# A helical minibinder against a PepSY domain-containing protein

The starting design is an 86-residue minibinder that lays its first and third helices against a PepSY domain-containing protein. The target sequence may represent just one domain of that protein.

Target: MYENYYHGNPRQMYRQRITKQQAQEIALNRVPGQIQHIDMDLENGVLVYEVFILTSDNRIIEVEILAKSGQILKVEQENDYD

Starting design: MKHRIRRQTRLLGMFKGLLAIFERLGVPEAPILRPMIAEHERLLREFAKQPPDSPEARAYMRMAESVSDSILIIMQDVLDDLRRAA

Computed backbone of the complex, before any changes:
């Protein structure tokens, strides 16, 4: 909702970023399963996607991906997921 | 829902802290961010009023996430520019 209104922000709004869909594809290629949720966050001042995948053995895996490039920053099991 | 609530609460705290810094620095995005952060806080308060796991609670959480996504994008742009200017 607000994202569309603020793409015209006077600072450099047209920065390169992968899309949420691209982040999901990258995460699934690394960790097969079913996407549960994808979040945006700032990690040490850097925008990341956090992709949560349910694996066939009923674990939730978080794949953290740098929004600017698609580089996977970490892959770890999330034990405190709803 | 618990994960999403915890994240949004943490983000609100971070947003308020960064806004204070941006206001002190006089960045032009600060007066844009202030009402967005106020709206984010309002949506989380409305979420907290709803029955747990209700359709209304889920709707408020989705709205809060949409607002926090927009805030994060603007803040990343400001932070990138500040790092380059240093």
């Amino acid at each position: 909702m607000y994202e569309n209104y603020y793409h015209g922000n006077p600072r450099q709004m047209y920065r390169q970023r992968i899309t949420k869909q691209q982040a999901q594809e990258i995460a699934l290629n690394r960790v097969p399963g079913q996407i549960q949720h994808i979040d945006m966050d700032l990690e040490n001042g850097v925008l990341v996607y956090e992709v949560f995948i349910l694996t066939s053995d009923n674990r939730i895996i978080e794949v953290e991906i740098l929004a600017k490039s698609g580089q996977i920053l970490k892959v770890e099991q999330e034990n405190d997921y709803d | 829902m618990k994960h999403r609530i915890r994240r949004q609460t943490r983000l609100l705290g971070m947003f308020k802290g960064l806004l204070a810094i941006f206001e002190r620095l006089g960045v032009p995005e600060a007066p844009i961010l202030r009402p967005m952060i106020a709206e984010h806080e309002r949506l989380l308060r409305e979420f907290a009023k709803q029955p747990p796991d209700s359709p209304e609670a889920r709707a408020y959480m989705r709205m809060a996430e949409s607002v926090s996504d927009s805030i994060l994008i603007i803040m990343q742009d400001v932070l990138d520019d500040l790092r380059r200017a240093a």

Both helices meet the target strand running from H37 to L42. On binder helix 1, H3 rests against target F52 and Y81, while R7 and R10 form salt bridges with target D39 and D41. On binder helix 3, L72, I73 and Q76 cover a largely hydrophobic patch around target M40, L42 and L47, and D69 pairs with target K20.

All the structures and effects described here are computed predictions of the interface, not measurements. Each candidate is made from the best design so far, called the current lead.

## S70H

Binder S70, on helix 3, has no steady contact with the target. Once S70H is made, the predicted interaction is about as strong as in the starting design. The histidine reaches target Y2, and binder D77 settles against target R11, but these contacts appear to add little. The edit is not kept.

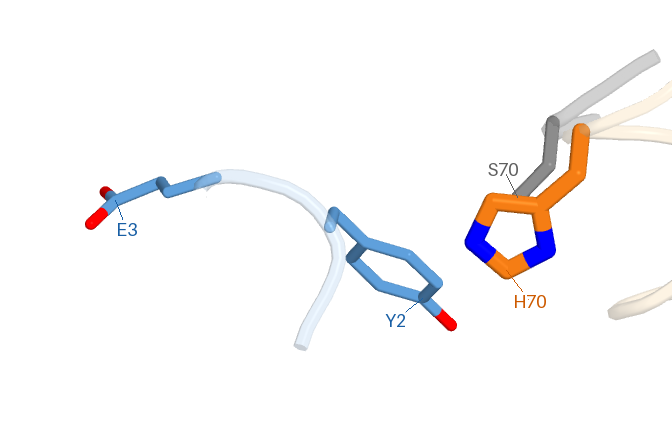
S70H beside target Y2 and E3, with the old side chain in gray, the new one in orange and target residues in blue. These views use one predicted model apiece and draw its polar contacts as dashes; a bond that most other predictions lack is treated as absent in the text.

## M36Y and L72N

Binder M36, on helix 2, makes no lasting target contact, whereas L72 on helix 3 lies against target M40, D41 and L42. The variant carrying M36Y and L72N is predicted to associate about as readily as the current lead.

Y36 stays out of the interface. N72 exchanges target L42 for L47 and hydrogen-bonds to the backbone of target M40, while binder M75 takes over the contact with L42. These adjustments may offset the missing leucine. Neither edit is carried forward.

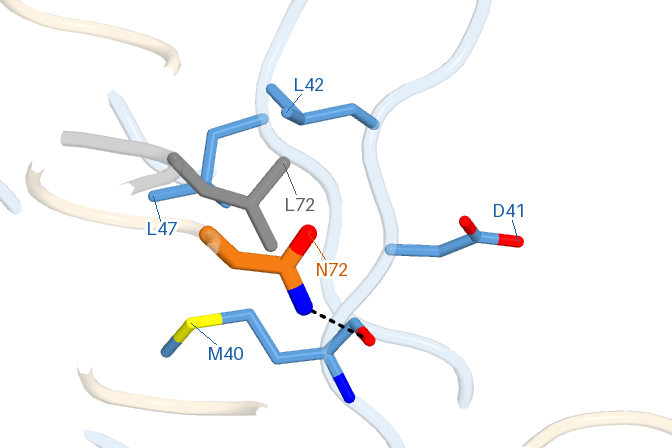
L72N with target M40, D41, L42 and L47.

## S66N and D69S

On binder helix 3, S66 has no steady partner, while D69 forms a salt bridge with target K20 and touches M40. With S66N and D69S introduced, the modelled affinity rises, and this candidate becomes the current lead.

N66 finds no partner either, and S69 only grazes target D39 and M40. The binder shifts, and its H3 now meets target E78. A better overall seating may outweigh the lost salt bridge, but the local contacts do not explain the gain, and neither edit can be credited alone.

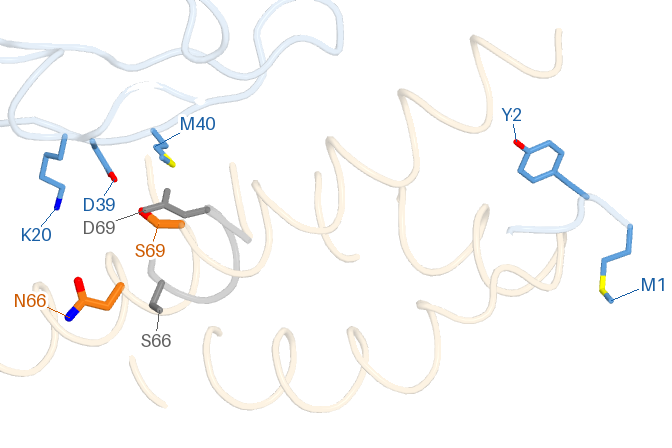
D69S and S66N with target M1, Y2, K20, D39 and M40.

## I73L and Q76I

Further along helix 3, binder I73 touches target R17 and M40, and Q76 touches target L42 and L47. Introduced into the current lead, I73L and Q76I produce no net change in predicted binding.

L73 retains both partners, as suits an exchange between similar hydrophobic residues. I76 keeps only target L47, and binder L72 trades target L42 for L47. The packing seems rearranged without being improved, and the edits are set aside.

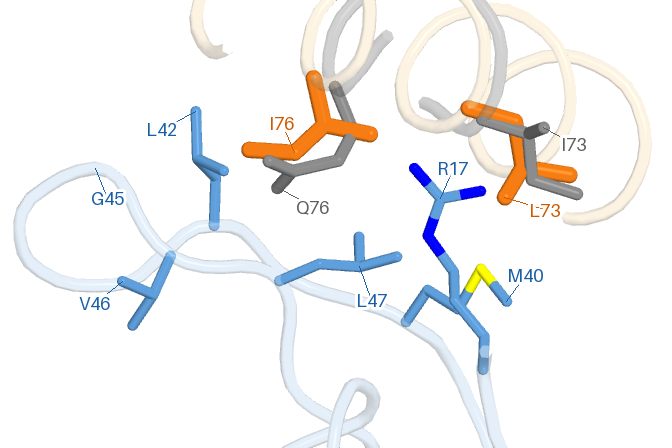
Q76I and I73L among target R17, M40, L42 and L47.

## R4F and D81E

Binder R4, on helix 1, leans on target H37, and D81, on helix 3, forms a salt bridge with target R11. By the model's reckoning, the variant with R4F and D81E is a far weaker binder than the current lead.

Neither new side chain holds a steady contact. The pose shifts, and binder H3 loses its backbone hydrogen bond with target Y81, though it gains a bond to D39. Losing a hold on both helices may be the cause. The lead is unchanged.

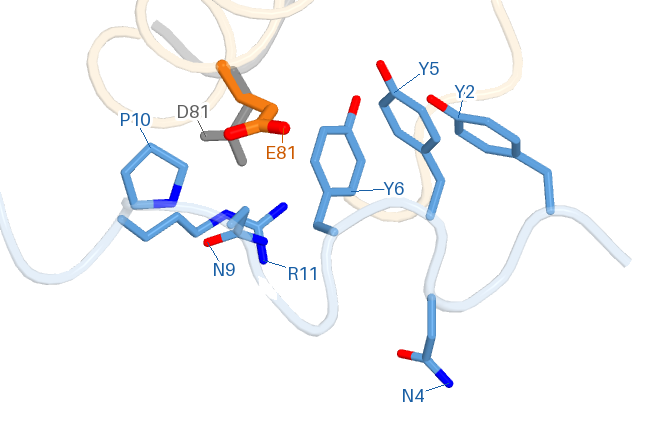
D81E with target residues including Y5, Y6, P10 and R11.

## H3L and R10Y

On helix 1, binder H3 touches target F52, E78 and Y81 and shares a backbone hydrogen bond with Y81, while binder R10 pairs with target D41. Once H3L and R10Y are made, the predicted interaction is severely undermined.

L3 keeps the packing but not the backbone bond, and Y10 only brushes D41. Binder R6 also loses its bond to the backbone of target D80. The combined loss of polar contacts may loosen helix 1, though the two edits cannot be separated. Both are dropped.

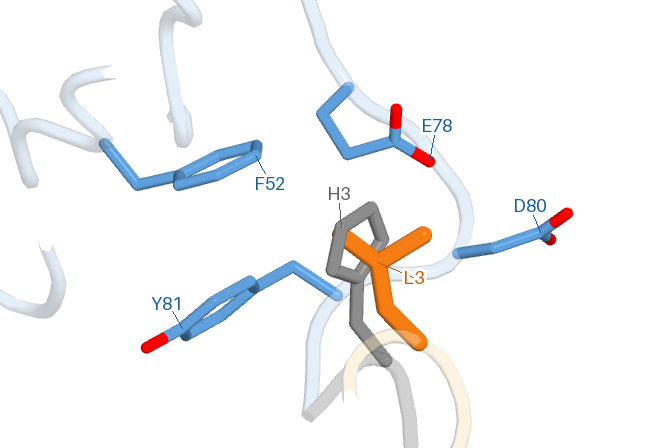
H3L with target F52, E78, D80 and Y81.

## E65R

Binder E65, on helix 3, hydrogen-bonds to target H37 and sits near the like charge of target D39. The E65R variant is predicted to associate far less readily than the current lead and is not retained.

Locally the arginine looks well suited: it touches H37, bonds to the backbone of target I38 and forms a salt bridge with D39. On helix 1, however, binder H3 and Q8 lose hydrogen bonds to target Y81 and D39. Relieving a repulsion on one helix may disturb the other.

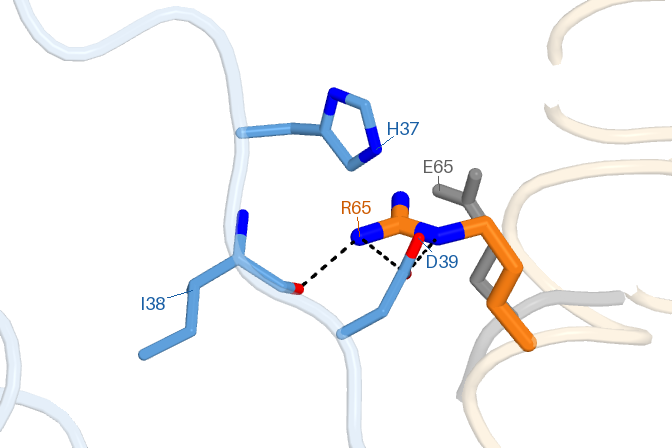
E65R beside target H37, I38 and D39.

## R4A and D81S

In the lead, binder R4 still rests on target H37, and D81 pairs with target R11. With R4A and D81S introduced, the computed affinity falls sharply, so the lead stands.

Neither short side chain keeps a contact, and binder R7 loses its salt bridge with target D41. Large and small replacements at this pair of positions fare alike, which points to lost interactions more than to crowding. Neither candidate isolates the position responsible.

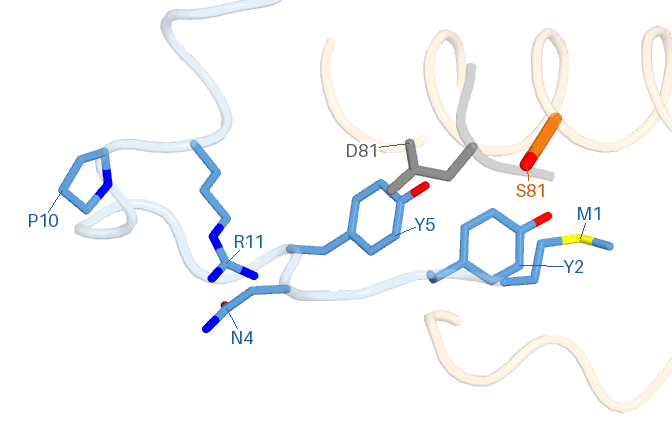
D81S with target residues including N4, Y5, P10 and R11.

## E29A

Binder E29 lies in a loop and has no regular target partner. Introduced into the current lead, E29A leaves predicted binding essentially unchanged. The alanine also stays out of contact, which probably explains the tolerance, although binder K2 slips away from target D82. The edit is not kept.

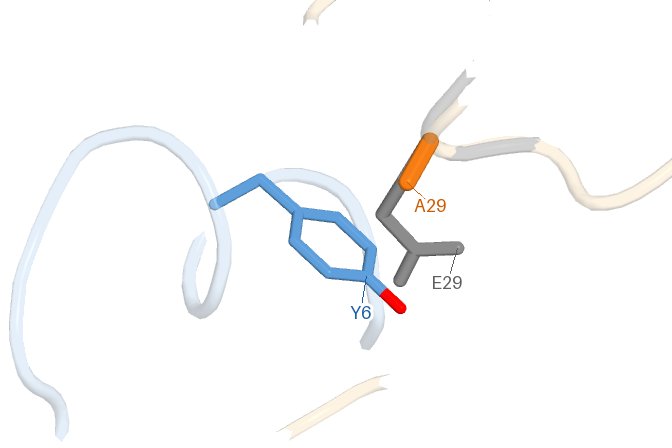
E29A and target Y6, with the old binder laid onto the new pose.

## K2R

Binder K2, at the start of helix 1, touches the target's terminal D82. By the model's reckoning, the K2R variant is about as good a binder as the current lead, which stays in place.

R2 hydrogen-bonds with D82, while binder D77 and D81 lose salt bridges to target R17 and R11. The gains and losses may cancel, or these outlying contacts may simply carry little weight.

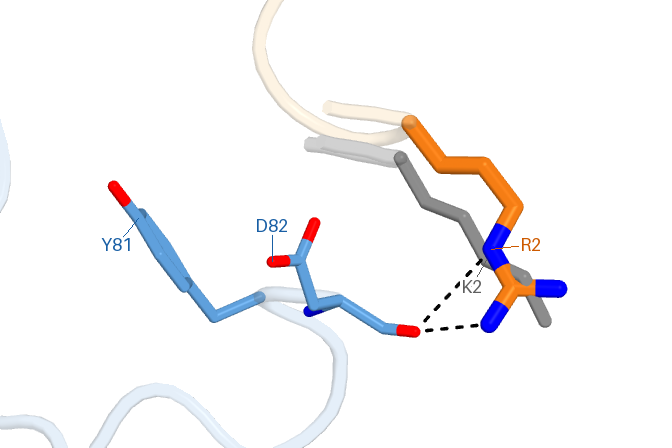
K2R beside target Y81 and D82.

## R7H

Binder R7, on helix 1, lies against target D39 and E50 and forms salt bridges with D41 and E50. Once R7H is made, the predicted interaction is strengthened, and the candidate becomes the current lead.

H7 rests on target D39 and D41 and hydrogen-bonds to the backbone of M40 between them. Binder H3 exchanges its backbone bond with target Y81 for a bond to D39, and binder L79 reaches target G45. A compact ring bonded to the strand's backbone seems to fit better than a long, flexible cation, even among acidic neighbors.

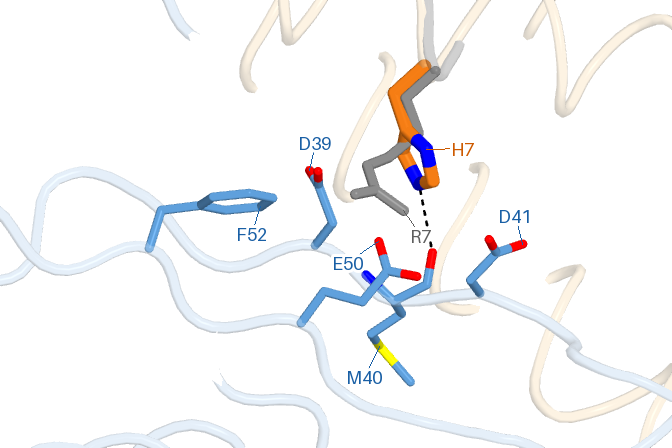
R7H with target D39, M40, D41, E50 and F52.

## L72K

Binder L72 covers target M40, D41 and L42 from helix 3. The L72K variant is expected to associate far less readily than the current lead, and the leucine stays.

K72 keeps those contacts, bonds to the M40 backbone and forms a salt bridge with target D39, while binder H3 loses its bond to D39. Since neutral asparagine is tolerated in an earlier candidate, the likely cost is partly burying a charge, or competing for D39, more than polarity itself.

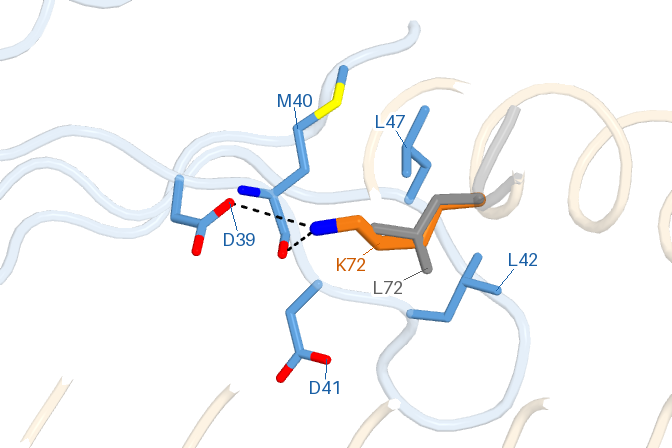
L72K among target D39, M40, D41, L42 and L47.

## H3W

Binder H3 hydrogen-bonds to target D39 and lies against F52 and Y81. With H3W introduced, the modelled affinity holds steady.

The tryptophan keeps both aromatic partners, reaches target H37 and bonds through its backbone to target D82. Binder Q8 now supplies a hydrogen bond to D39. The site appears to have room for a larger ring without rewarding it, and the lead keeps histidine.

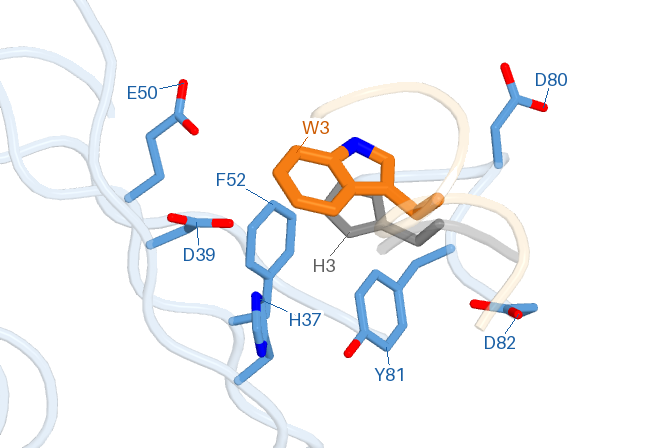
H3W with target residues including H37, D39, F52, Y81 and D82.

## H7R and P35D

Binder H7 touches target D39 and D41 and bonds to the M40 backbone, while P35, on binder helix 2, has no steady contact. Introduced into the current lead, H7R and P35D produce a large loss in predicted binding.

R7 recovers its salt bridges with target D41 and E50 but lacks the backbone bond, and binder H3 and L79 lose their links to target D39 and G45. This agrees with a preference for histidine at position 7, although D35, which contacts nothing steadily, could contribute indirectly. Neither edit is kept.

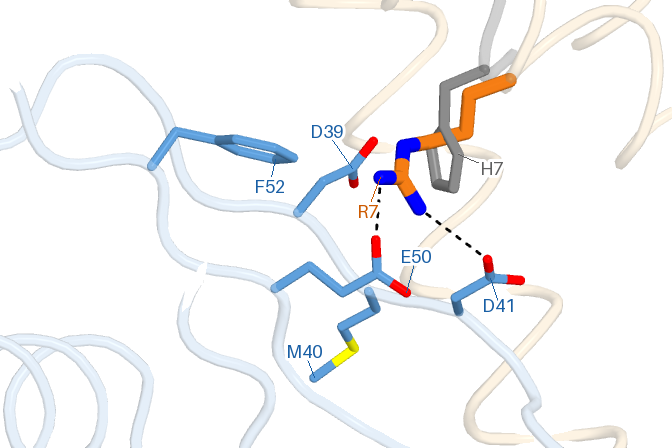
H7R with target D39, M40, D41, E50 and F52.

## H7K and L72Y

Binder H7 and L72 approach the target strand around M40 and D41 from different helices. By the model's reckoning, the variant with H7K and L72Y is a much weaker binder than the current lead, and it is discarded.

The complex cannot be placed reliably, so no new contacts can be assigned. Lysine may fail to replace the ring, or tyrosine may crowd the strand, but both ideas are conjecture.

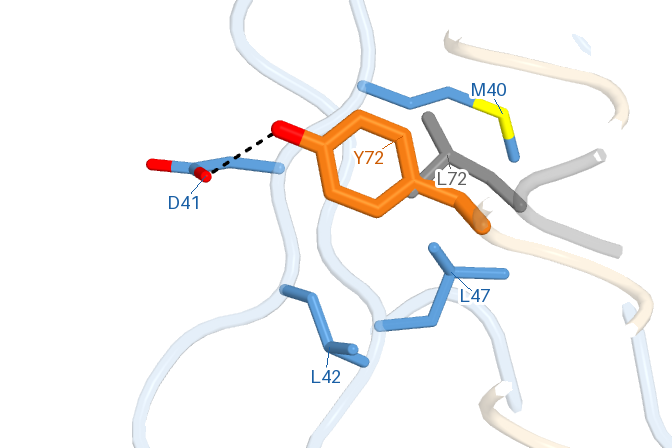
L72Y with target M40, D41, L42 and L47.

## S69D and Q76S

On helix 3, binder S69 only skims target K20 and M40, and Q76 touches target L47. Once S69D and Q76S are made, the predicted interaction is strengthened, and both edits pass into the current lead.

The restored D69 pairs with K20 and lies against M40, while S76 still reaches L47. Binder R84 also comes near the like charge of target K68. The salt bridge and a smaller residue at position 76 may help the helix settle. Yet removing D69 is part of an earlier predicted gain, so its value may depend on its surroundings, and neither edit earns sole credit.

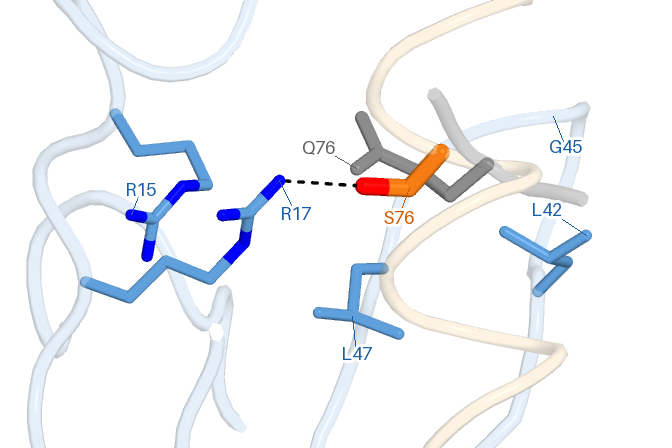
Q76S with target R15, R17, L42, G45 and L47.

## D77S

Binder D77, on helix 3, has no persistent target contact in this lead. The D77S variant is predicted to associate about as readily as the lead does. Serine finds no partner either, suggesting that the charge is dispensable in this pose. The edit is not carried forward.

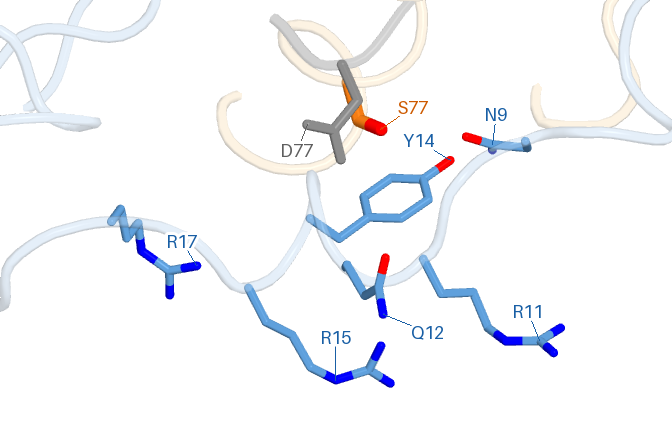
D77S with target residues including R11, Q12, R15 and R17.

## R10G

Binder R10, on helix 1, forms a salt bridge with target D41. With R10G introduced, the computed affinity holds steady, and the lead keeps its arginine.

Glycine makes no replacement contact, so the bridge apparently contributes little here. Its loss alone is therefore a doubtful explanation for the result with H3L and R10Y, although that candidate comes from a different lead.

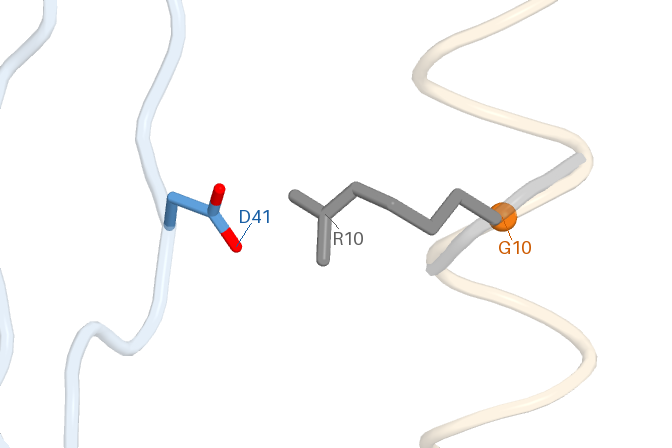
R10G beside target D41.

## The resulting design

The best design overall is the lead formed by S69D and Q76S, and it is predicted to bind far better than the starting design. With D69 restored, its net edits are R7H, S66N and Q76S.

Final design: MKHRIRHQTRLLGMFKGLLAIFERLGVPEAPILRPMIAEHERLLREFAKQPPDSPEARAYMRMAENVSDSILIIMSDVLDDLRRAA

Its interface is modelled with confidence, with helices 1 and 3 converging on the target strand around M40.

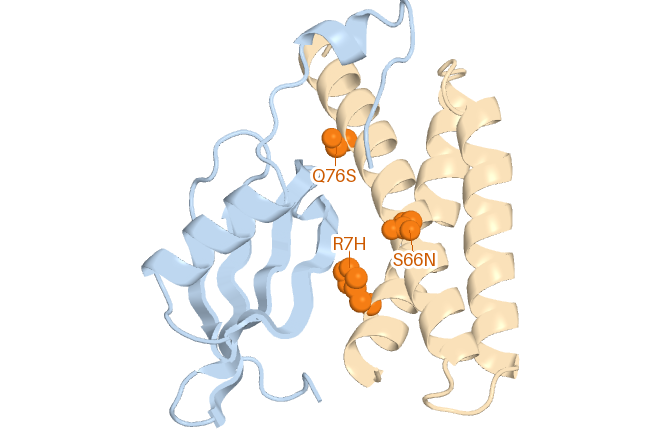
The whole final complex, with the target in pale blue, the binder in pale orange and the side chains that differ from the start as orange spheres.

## What this target wants from a binder

The predictions favor a close fit to the target strand from H37 to L42. On binder helix 1, the clearest preference is for histidine over arginine at position 7, where it bonds to the backbone of target M40. Position 3 accepts either histidine or tryptophan against target F52 and Y81. Binder R4, resting on target H37, is prudent to keep, though its effect is never separated from that of binder D81.

On helix 3, the favored design places leucine at position 72 and an aliphatic residue at 73 over target M40. It combines aspartate at 69, facing target K20, with a small serine at 76 against target L47. Binder positions 2, 10, 29, 70 and 77 each tolerate a single edit with little predicted effect.

The predictions argue against lysine at position 72, arginine at 65, joint replacement of R4 and D81, and the pairings of H3L with R10Y and H7K with L72Y. Above all, they caution against answering the acidic strand with more positive charge: binder R7, R65 and K72 all form salt bridges to it, yet each is predicted to bind less well than an alternative at the same position.